# Tuning a nanobody against a DUF5675 family protein

Our target is a DUF5675 family protein from Hymenobacter.

Target sequence: MKTATLVVTRKWLSKKCTVGQLTLNGILFCYTLEDVVRKSGEAKVHSATAIPAGTYPVILNISNRFKKLMPLVQNVPGFAGVRIHPGNTAADTQGCLLVGLSKMQTNDKIYNSQAAYEQLMAKLVEFDRITLTIQ

Starting nanobody, numbered consecutively along the chain: QVQLVETGGGLVQPGGSLRLSCTASGFTSSIIVMTWYRQAPGKQRELVAVINLRPGTTNYTDSVRGRFTISRDNTKNMVYLQMNSLKPEDTAVYYCNVFLSSSWGQGTQVTVSS

Computed backbone of the complex, before any changes:
Amino acid sequence: MKTATLVVTRKWLSKKCTVGQLTLNGILFCYTLEDVVRKSGEAKVHSATAIPAGTYPVILNISNRFKKLMPLVQNVPGFAGVRIHPGNTAADTQGCLLVGLSKMQTNDKIYNSQAAYEQLMAKLVEFDRITLTIQ
Amino acid sequence: QVQLVETGGGLVQPGGSLRLSCTASGFTSSIIVMTWYRQAPGKQRELVAVINLRPGTTNYTDSVRGRFTISRDNTKNMVYLQMNSLKPEDTAVYYCNVFLSSSWGQGTQVTVSS
Repeated sequence: MKTATLVVTRKWLSKKCTVGQLTLNGILFCYTLEDVVRKSGEAKVHSATAIPAGTYPVILNISNRFKKLMPLVQNVPGFAGVRIHPGNTAADTQGCLLVGLSKMQTNDKIYNSQAAYEQLMAKLVEFDRITLTIQ
Repeated sequence: QVQLVETGGGLVQPGGSLRLSCTASGFTSSIIVMTWYRQAPGKQRELVAVINLRPGTTNYTDSVRGRFTISRDNTKNMVYLQMNSLKPEDTAVYYCNVFLSSSWGQGTQVTVSS
């Protein structure tokens, strides 16, 4: 059984978005962008709130929204349909995890998201099991 | 040279069945994920079914789940789409592909009509 362990480390948290780094099996792979991380007691803003820190199973299945084979992050409390997908800014997240090859110096945008996504997918299809840890 | 060849299409009545076949050759790396798409006249090409050959898992869109089955021949780079309980809305040209490939075959026409 071959397992992909994805770890997102949230490094740059702001009122606009959350930028981090993704490793695959301990090796730095790309940058990430998520919606705002909200504290306990803050209201969830639909399609604008980062998922809770934690470890989640991930499957690859067909997204009805995107009509593509995509990673689905499972068992996320209070969230449905959390995906890893291409996108550059918080406006593109809609509650999901975005990936990119580089980031803006101000940490509010990532770049080359489609390329990062395709490189990640090419790796993920090689594994029997996928987990995602957000920290 | 990447080549994708689809066969097995035809005319069938509603409720009928067809089995499509796909061969894929000329790829420089191991083929891990195979796909079927379809394109109805005037519509965009849409994903229908996926098989990941390494874990042997399958995935389907909601519109075909329970009616279509994607499978493979372990001894060849051949993939099949068994299509049961066919409906007029399944009428399309069907294409196979390797995941993330931009090369396409000619496809095979499936027509479901009374």

Whatever we say about binding comes from computed structures, and none of it has been measured at the bench.

## 1. N59G

Let's begin in the binder's CDR2. Asn59 hydrogen-bonds to the backbone of the target's Leu60 and rests against its Asn61 and Ile62. We cut it back to glycine.

The mutation is predicted to destabilize the complex, and the mutant has no reliable docking position. Glycine has no side chain to offer the target's strand, so losing the amide and its packing is a likely cause. The starting sequence remains our working design.

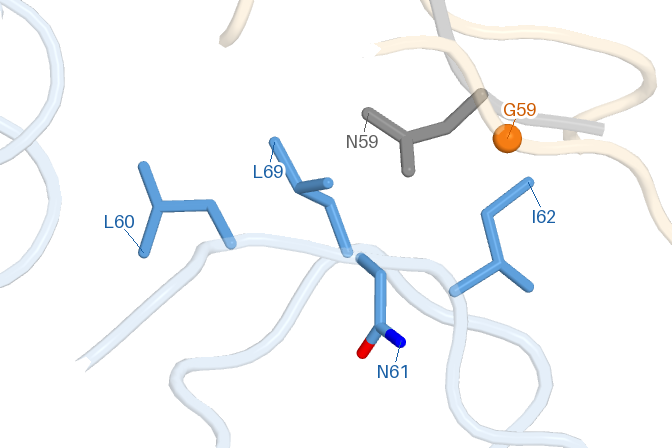
N59G near the target's Leu60, Asn61, Ile62 and Leu69, with the old side chain in gray, the new residue in orange and the target's residues in blue. Each close-up shows one of several predicted models, with close polar atoms joined by dashes; some don't hold up in repeat predictions, and the text doesn't count them.

## 2. V33I + P55E + L100P

The binder's Val33, in CDR1, and Leu100, in CDR3, lie against a target helix, at Val125 and Ala122 respectively. Its Pro55, in CDR2, just grazes the target's Asp128.

Together these mutations are expected to hurt, so we leave them behind. The placement becomes uncertain, and there are several suspects: isoleucine adds bulk, glutamate brings negative charge near an aspartate, and proline constrains the loop. We cannot separate them here.

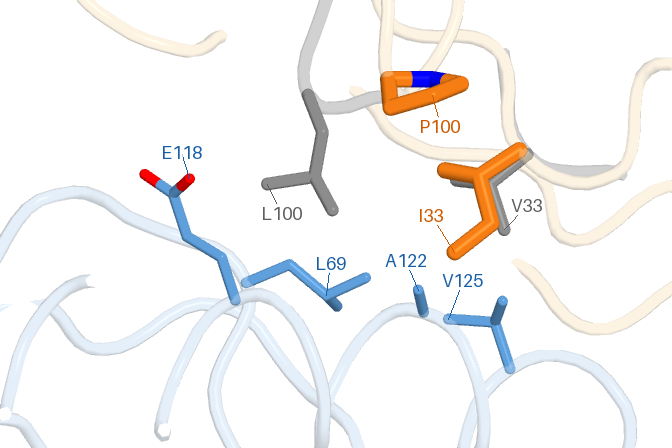
L100P and V33I, overlaid on the earlier design's pose, with the target's Leu69, Glu118, Ala122 and Val125.

## 3. V50I

Next, just one extra carbon. The binder's Val50, in CDR2, sits against the target's hydrophobic Ile62 and Leu69.

Isoleucine here is predicted to destabilize the complex, and we keep valine. The mutant settles into no clear arrangement on the target. Since both side chains are nonpolar and branched, the likely issue is space: this spot may already be full.

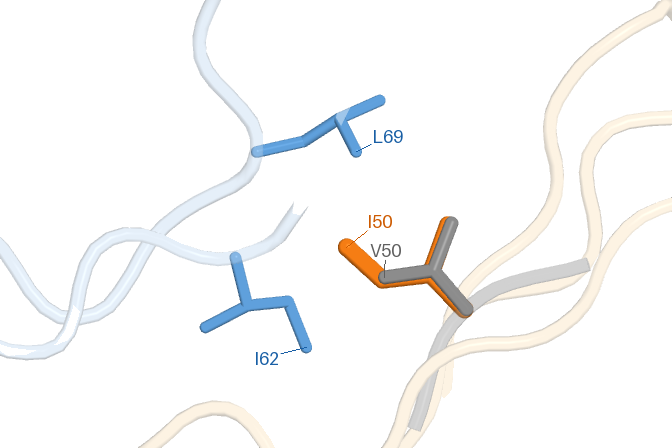
V50I beside the target's Ile62 and Leu69.

## 4. S29E + P55T

Ser29, in the binder's CDR1, makes no lasting contact with the target. Its Pro55, remember, only brushes the target's Asp128.

This pair is expected to help, and the mutant becomes the working design. Yet Glu29 still has no stable partner, and Thr55 still only skims the target's Asp128. The contacts don't explain the gain, and we cannot say which mutation earns it.

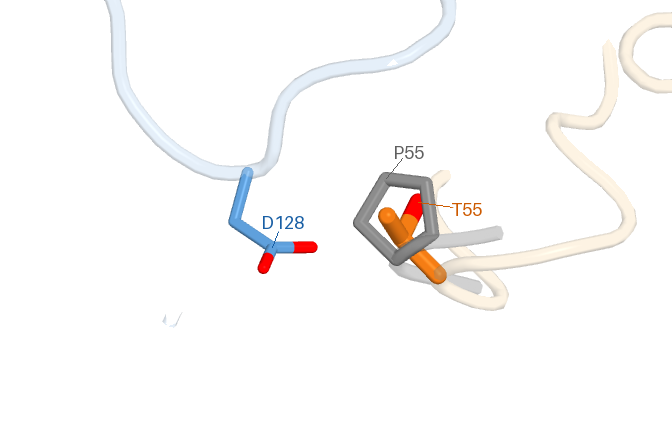
P55T and the target's Asp128.

## 5. I32W + V33M + R54N

In the binder's CDR1, Ile32 touches the target's Val125 and Glu126, and Val33 also meets Val125. Over in CDR2, Arg54 hydrogen-bonds to the backbone of the target's Glu126 and forms a salt bridge with its Asp128.

We see a large predicted destabilization, and the working design stands. No trustworthy binding geometry emerges. Larger CDR1 side chains could crowd the helix, while asparagine lacks arginine's reach and charge. Either or both may be responsible.

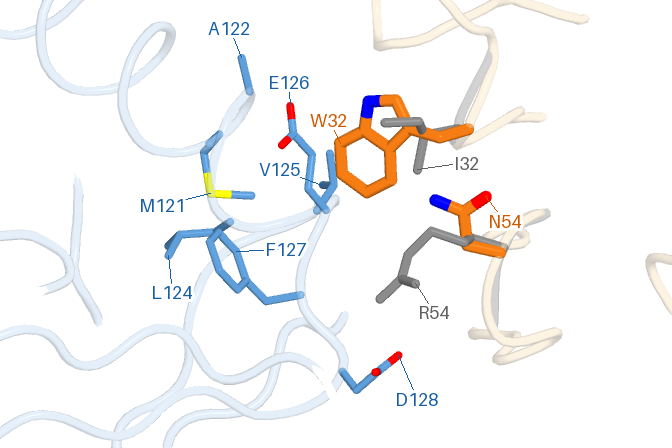
I32W and R54N, superimposed on the earlier design's pose, with target residues including Val125, Glu126 and Asp128.

## 6. R54F + N59A + F99W

Here we replace the binder's Arg54, with its links to the target's Glu126 and Asp128, and its Asn59, which bonds to the strand at Leu60. We also enlarge Phe99, in CDR3, which lies on a hydrophobic patch made of the target's Leu69, Met121 and Val125.

The combination is expected to hurt badly, and we discard it. Where this mutant would sit is unclear. Phenylalanine and alanine cannot supply the old side-chain hydrogen bonds, and tryptophan needs more room, so the damage may have several sources.

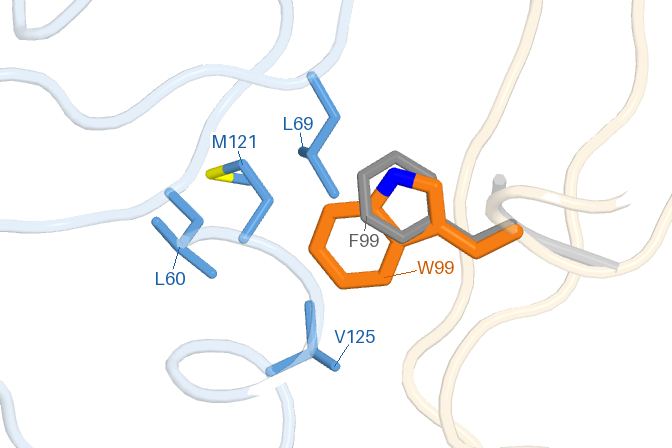
F99W, placed on the earlier design's pose, with the target's Leu60, Leu69, Met121 and Val125.

## 7. V33W + R54Y

Now we put aromatic rings at the binder's Val33, which touches the target's Val125, and at Arg54, the partner of the target's Glu126 and Asp128.

These mutations are predicted to destabilize the complex strongly, and neither goes forward. The docking is again unresolved. Tryptophan may be too large for valine's place, and tyrosine, though it can donate a hydrogen bond, cannot form the salt bridge.

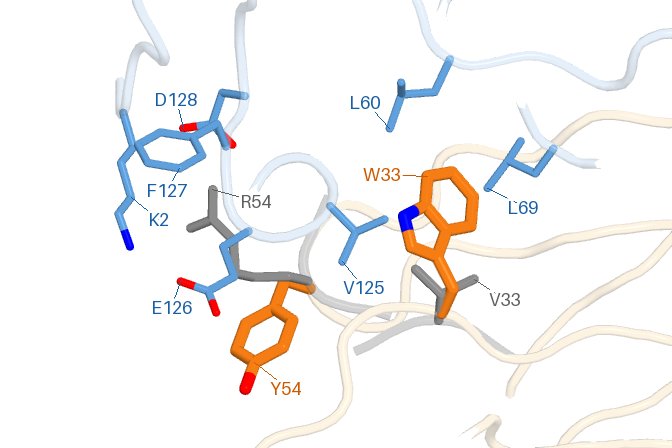
V33W and R54Y, overlaid on the earlier design's pose, with target residues including Leu69, Val125, Glu126 and Asp128.

## 8. E29K + T57S + F99I

Neither Glu29 in the binder's CDR1 nor Thr57 in its CDR2 holds on to the target. Its Phe99 covers the target's Leu69, Met121 and Val125.

We expect this mutant to hurt a great deal, so the working design is unchanged. It has no dependable position on the target. Suspicion falls on Ile99, which is nonpolar but lacks a broad, flat ring. Still, the other mutations could act indirectly.

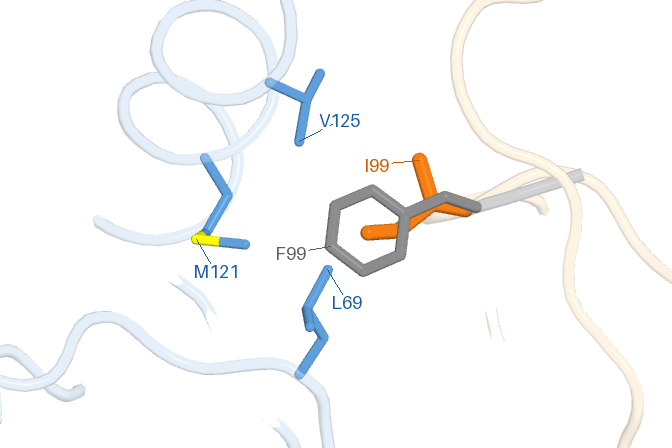
F99I with the target's Leu69, Met121 and Val125.

## 9. V33P + R54K + F99H

The binder's Val33 and Phe99 both touch the target's Val125, and its Arg54 pairs with Asp128 nearby. Notice that lysine keeps a positive charge and histidine keeps a ring.

Marked destabilization is the prediction, and we drop this set. With no convincing placement to inspect, we can only reason from chemistry. Histidine is polar for such a greasy patch, lysine has a different hydrogen-bonding geometry from arginine, and proline may distort the binder's backbone.

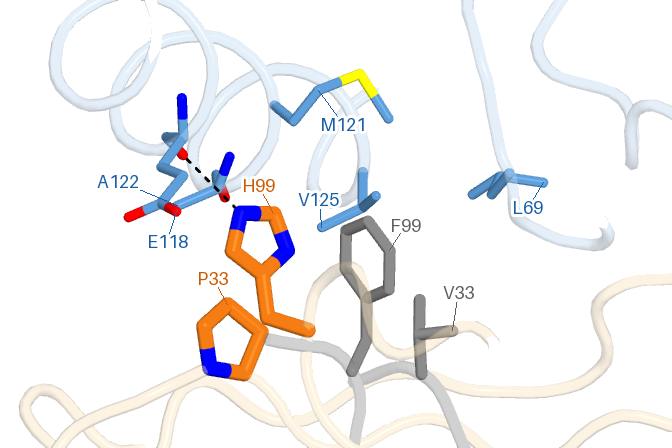
F99H and V33P with the target's Leu69, Glu118, Met121, Ala122 and Val125.

## 10. V50M + R54E + F99K

This time we lengthen the binder's Val50, next to the target's Ile62 and Leu69. We also reverse the charge of Arg54, opposite the target's Asp128, and put a charge where Phe99 meets the hydrophobic patch.

The mutant is expected to hurt severely and is set aside. Its orientation on the target is undetermined. Plausibly, methionine crowds its site, glutamate repels the aspartate, and lysine pays a price for burying its charge, though none is tested alone.

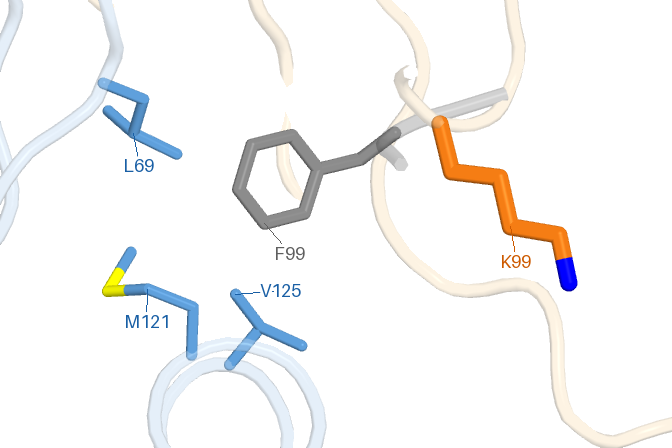
F99K, superimposed on the earlier design's pose, with the target's Leu69, Met121 and Val125.

## 11. N52W

The binder's Asn52, in CDR2, hydrogen-bonds to the backbone of the target's Val125. What happens if we swap this small polar side chain for tryptophan?

It is predicted to stabilize the complex greatly, and this mutant is our new working design. Trp52 keeps a hydrogen bond to that backbone and also lies against the target's Leu60 and Leu69. That double role is the likely explanation: tryptophan combines a hydrogen-bond donor with a large nonpolar face.

The rest of the interface adjusts. The binder's framework Glu46 gains a salt bridge with the target's Lys67. Its Asn59 trades packing against the target's Ile62 for a hydrogen bond to that residue's backbone, and its Leu100 loses a contact with the target's Glu118.

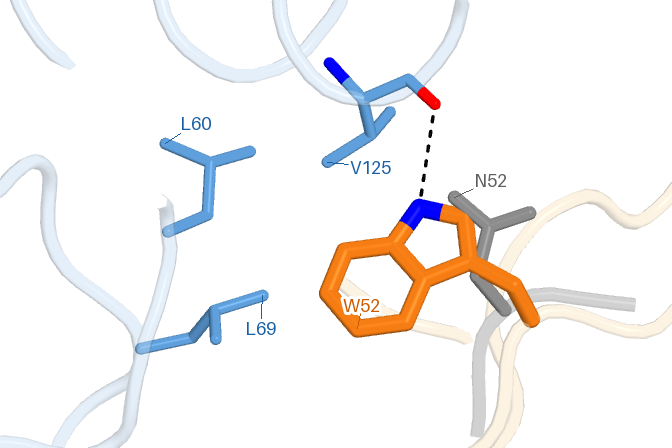
N52W with the target's Leu60, Leu69 and Val125.

## 12. W52N + F99M

We return the binder's Trp52, which meets the target's Leu60, Leu69 and Val125, to asparagine. Methionine replaces Phe99 on the neighboring patch.

A steep loss of stability is predicted, so both aromatic residues stay. The mutant has no well-defined docking position, whereas the earlier design with Asn52 and Phe99 did. That suggests a cost beyond losing tryptophan: flexible methionine is probably a poor substitute for the ring at 99.

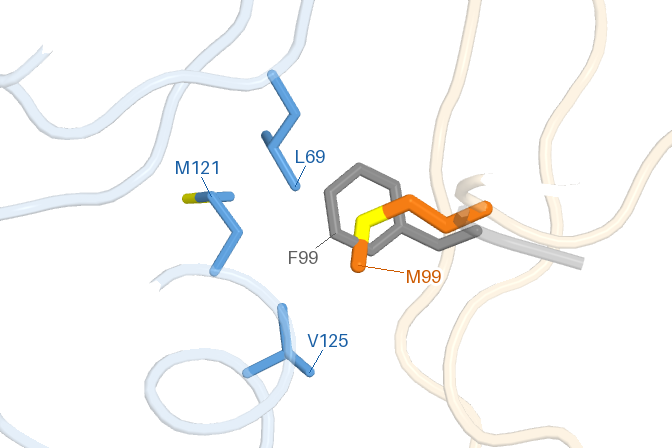
F99M with the target's Leu69, Met121 and Val125.

## 13. N59Y

Back to the binder's Asn59, which now rests on the target's Asn61 and hydrogen-bonds to the backbone of its Ile62.

Tyrosine is expected to hurt considerably, and we retain asparagine. The mutant cannot be placed with confidence. Tyrosine's hydroxyl sits much farther out than asparagine's amide, probably too far to make the same bond. Taken with the glycine result, this points to a short polar side chain.

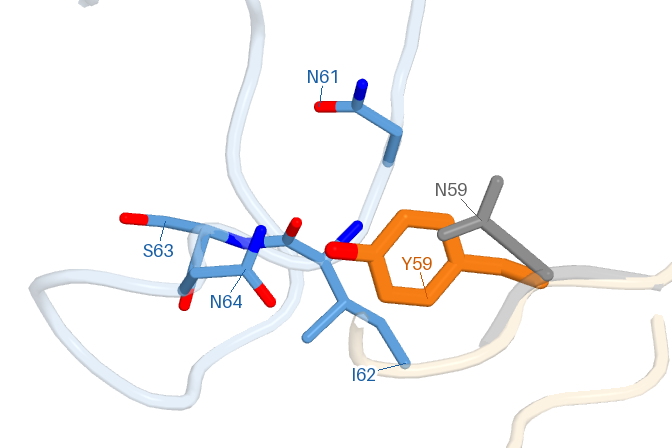
N59Y, overlaid on the earlier design's pose, with the target's Asn61, Ile62, Ser63 and Asn64.

## 14. W52L + N59Q

Leucine keeps position 52 hydrophobic, where the binder's Trp52 meets the target's Leu60, Leu69 and Val125. Glutamine keeps an amide at 59, where Asn59 bonds to the target's Ile62 backbone.

The pair is predicted to destabilize the complex substantially, and we keep neither. Leu52 hardly reaches the target's leucines and cannot make the side-chain bond to Val125. Gln59 touches the target's Asn61 and Ile62 but lacks the backbone hydrogen bond. The binder's Glu46 also lets go of the target's Lys67, and its Leu47 of Leu69. Reach and hydrogen-bond geometry both seem to matter, though we cannot apportion the loss.

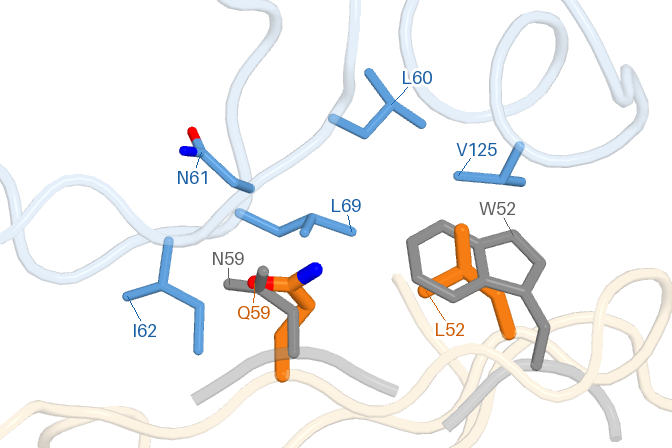
N59Q and W52L with the target's Leu60, Asn61, Ile62, Leu69 and Val125.

## 15. F99W

Now we try this mutation on its own, enlarging the binder's ring over the target's Leu69, Met121 and Val125.

It is expected to hurt a lot, so Phe99 remains. Trp99 touches those same target residues, but the binder's Val50 loses contact with the target's Ile62. Perhaps the larger ring nudges the binder out of its close fit. The contacts only partly explain so large an effect.

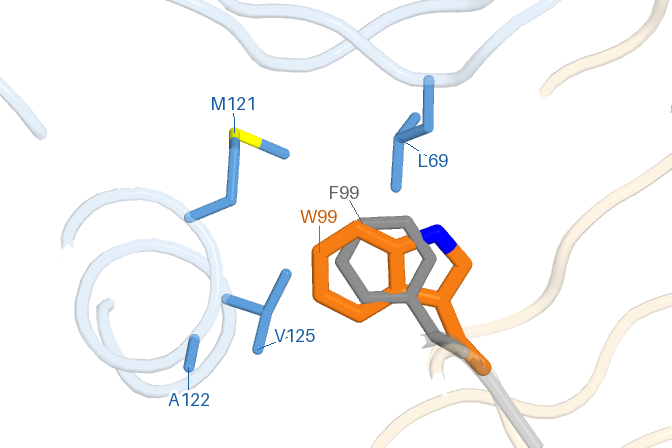
F99W with the target's Leu69, Met121, Ala122 and Val125.

## 16. L53I + T55K + F99Y

In the binder's CDR2, Leu53 has no persistent target contact, and Thr55 skims the target's Asp128. Its Phe99, on the hydrophobic patch, gains a hydroxyl.

This combination is predicted to stabilize the complex, and we adopt it. Ile53 still makes no regular contact, and Tyr99 preserves the packing against the target's Leu69, Met121 and Val125. Lys55 forms a salt bridge with the target's Asp128, while the binder's Arg54 gives its own up. Lysine may be better placed for that pairing, but no single mutation can take the credit.

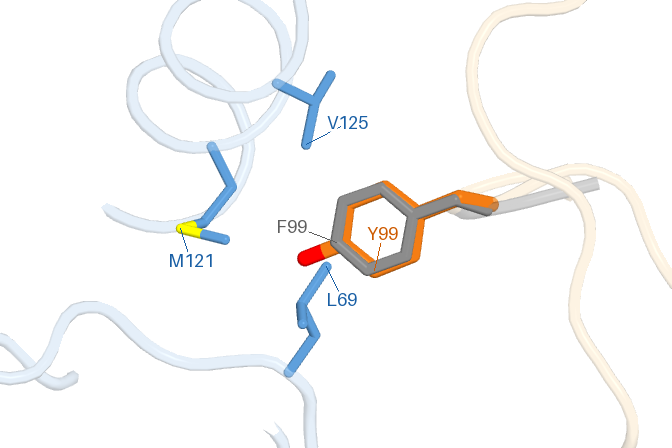
F99Y with the target's Leu69, Met121 and Val125.

## What this target wants

Our best design carries S29E + N52W + L53I + P55K + F99Y relative to the start. It is predicted to form a much more stable complex, with a confidently modelled interface.

Final sequence: QVQLVETGGGLVQPGGSLRLSCTASGFTESIIVMTWYRQAPGKQRELVAVIWIRKGTTNYTDSVRGRFTISRDNTKNMVYLQMNSLKPEDTAVYYCNVYLSSSWGQGTQVTVSS

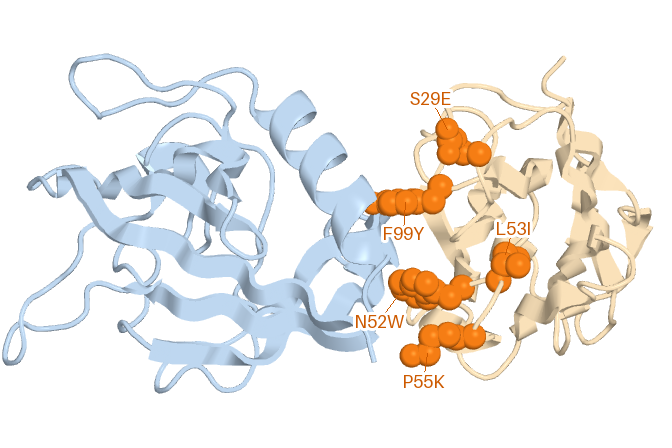
The whole final complex, with the target in pale blue, the binder in pale orange and the side chains that differ from the start as orange spheres.

So what should you take away? Above all, the predictions favor well-fitted aromatic side chains over the target's Leu60, Leu69, Met121 and Val125. At binder position 52 they favor tryptophan, which covers the leucines while hydrogen-bonding to the Val125 backbone. At 99 they favor a ring the size of phenylalanine or tyrosine. Tryptophan there is predicted to hurt, as is every mutant with isoleucine, methionine, histidine or lysine in that place.

Along the target's strand at Asn61 and Ile62, the predictions favor the short amide of the binder's Asn59 and its compact Val50. The binder's framework contributes too, with Leu47 and Thr61 against the target's Ile62, Glu46 against Lys67, and Asp62 hydrogen-bonding to Asn64.

On the target's helix, the modelled interface keeps the binder's aliphatic Ile32, Val33 and Leu100. Near the target's Asp128 it favors a positive charge, supplied here by the binder's Lys55. Every mutant replacing the binder's Ile32, Val33, Arg54 or Leu100 is expected to hurt, although each carries other mutations as well.

The predictions argue against extra bulk at binder positions 50 and 99, against losing the asparagine at 59, and, more tentatively, against negative charge facing the target's Asp128.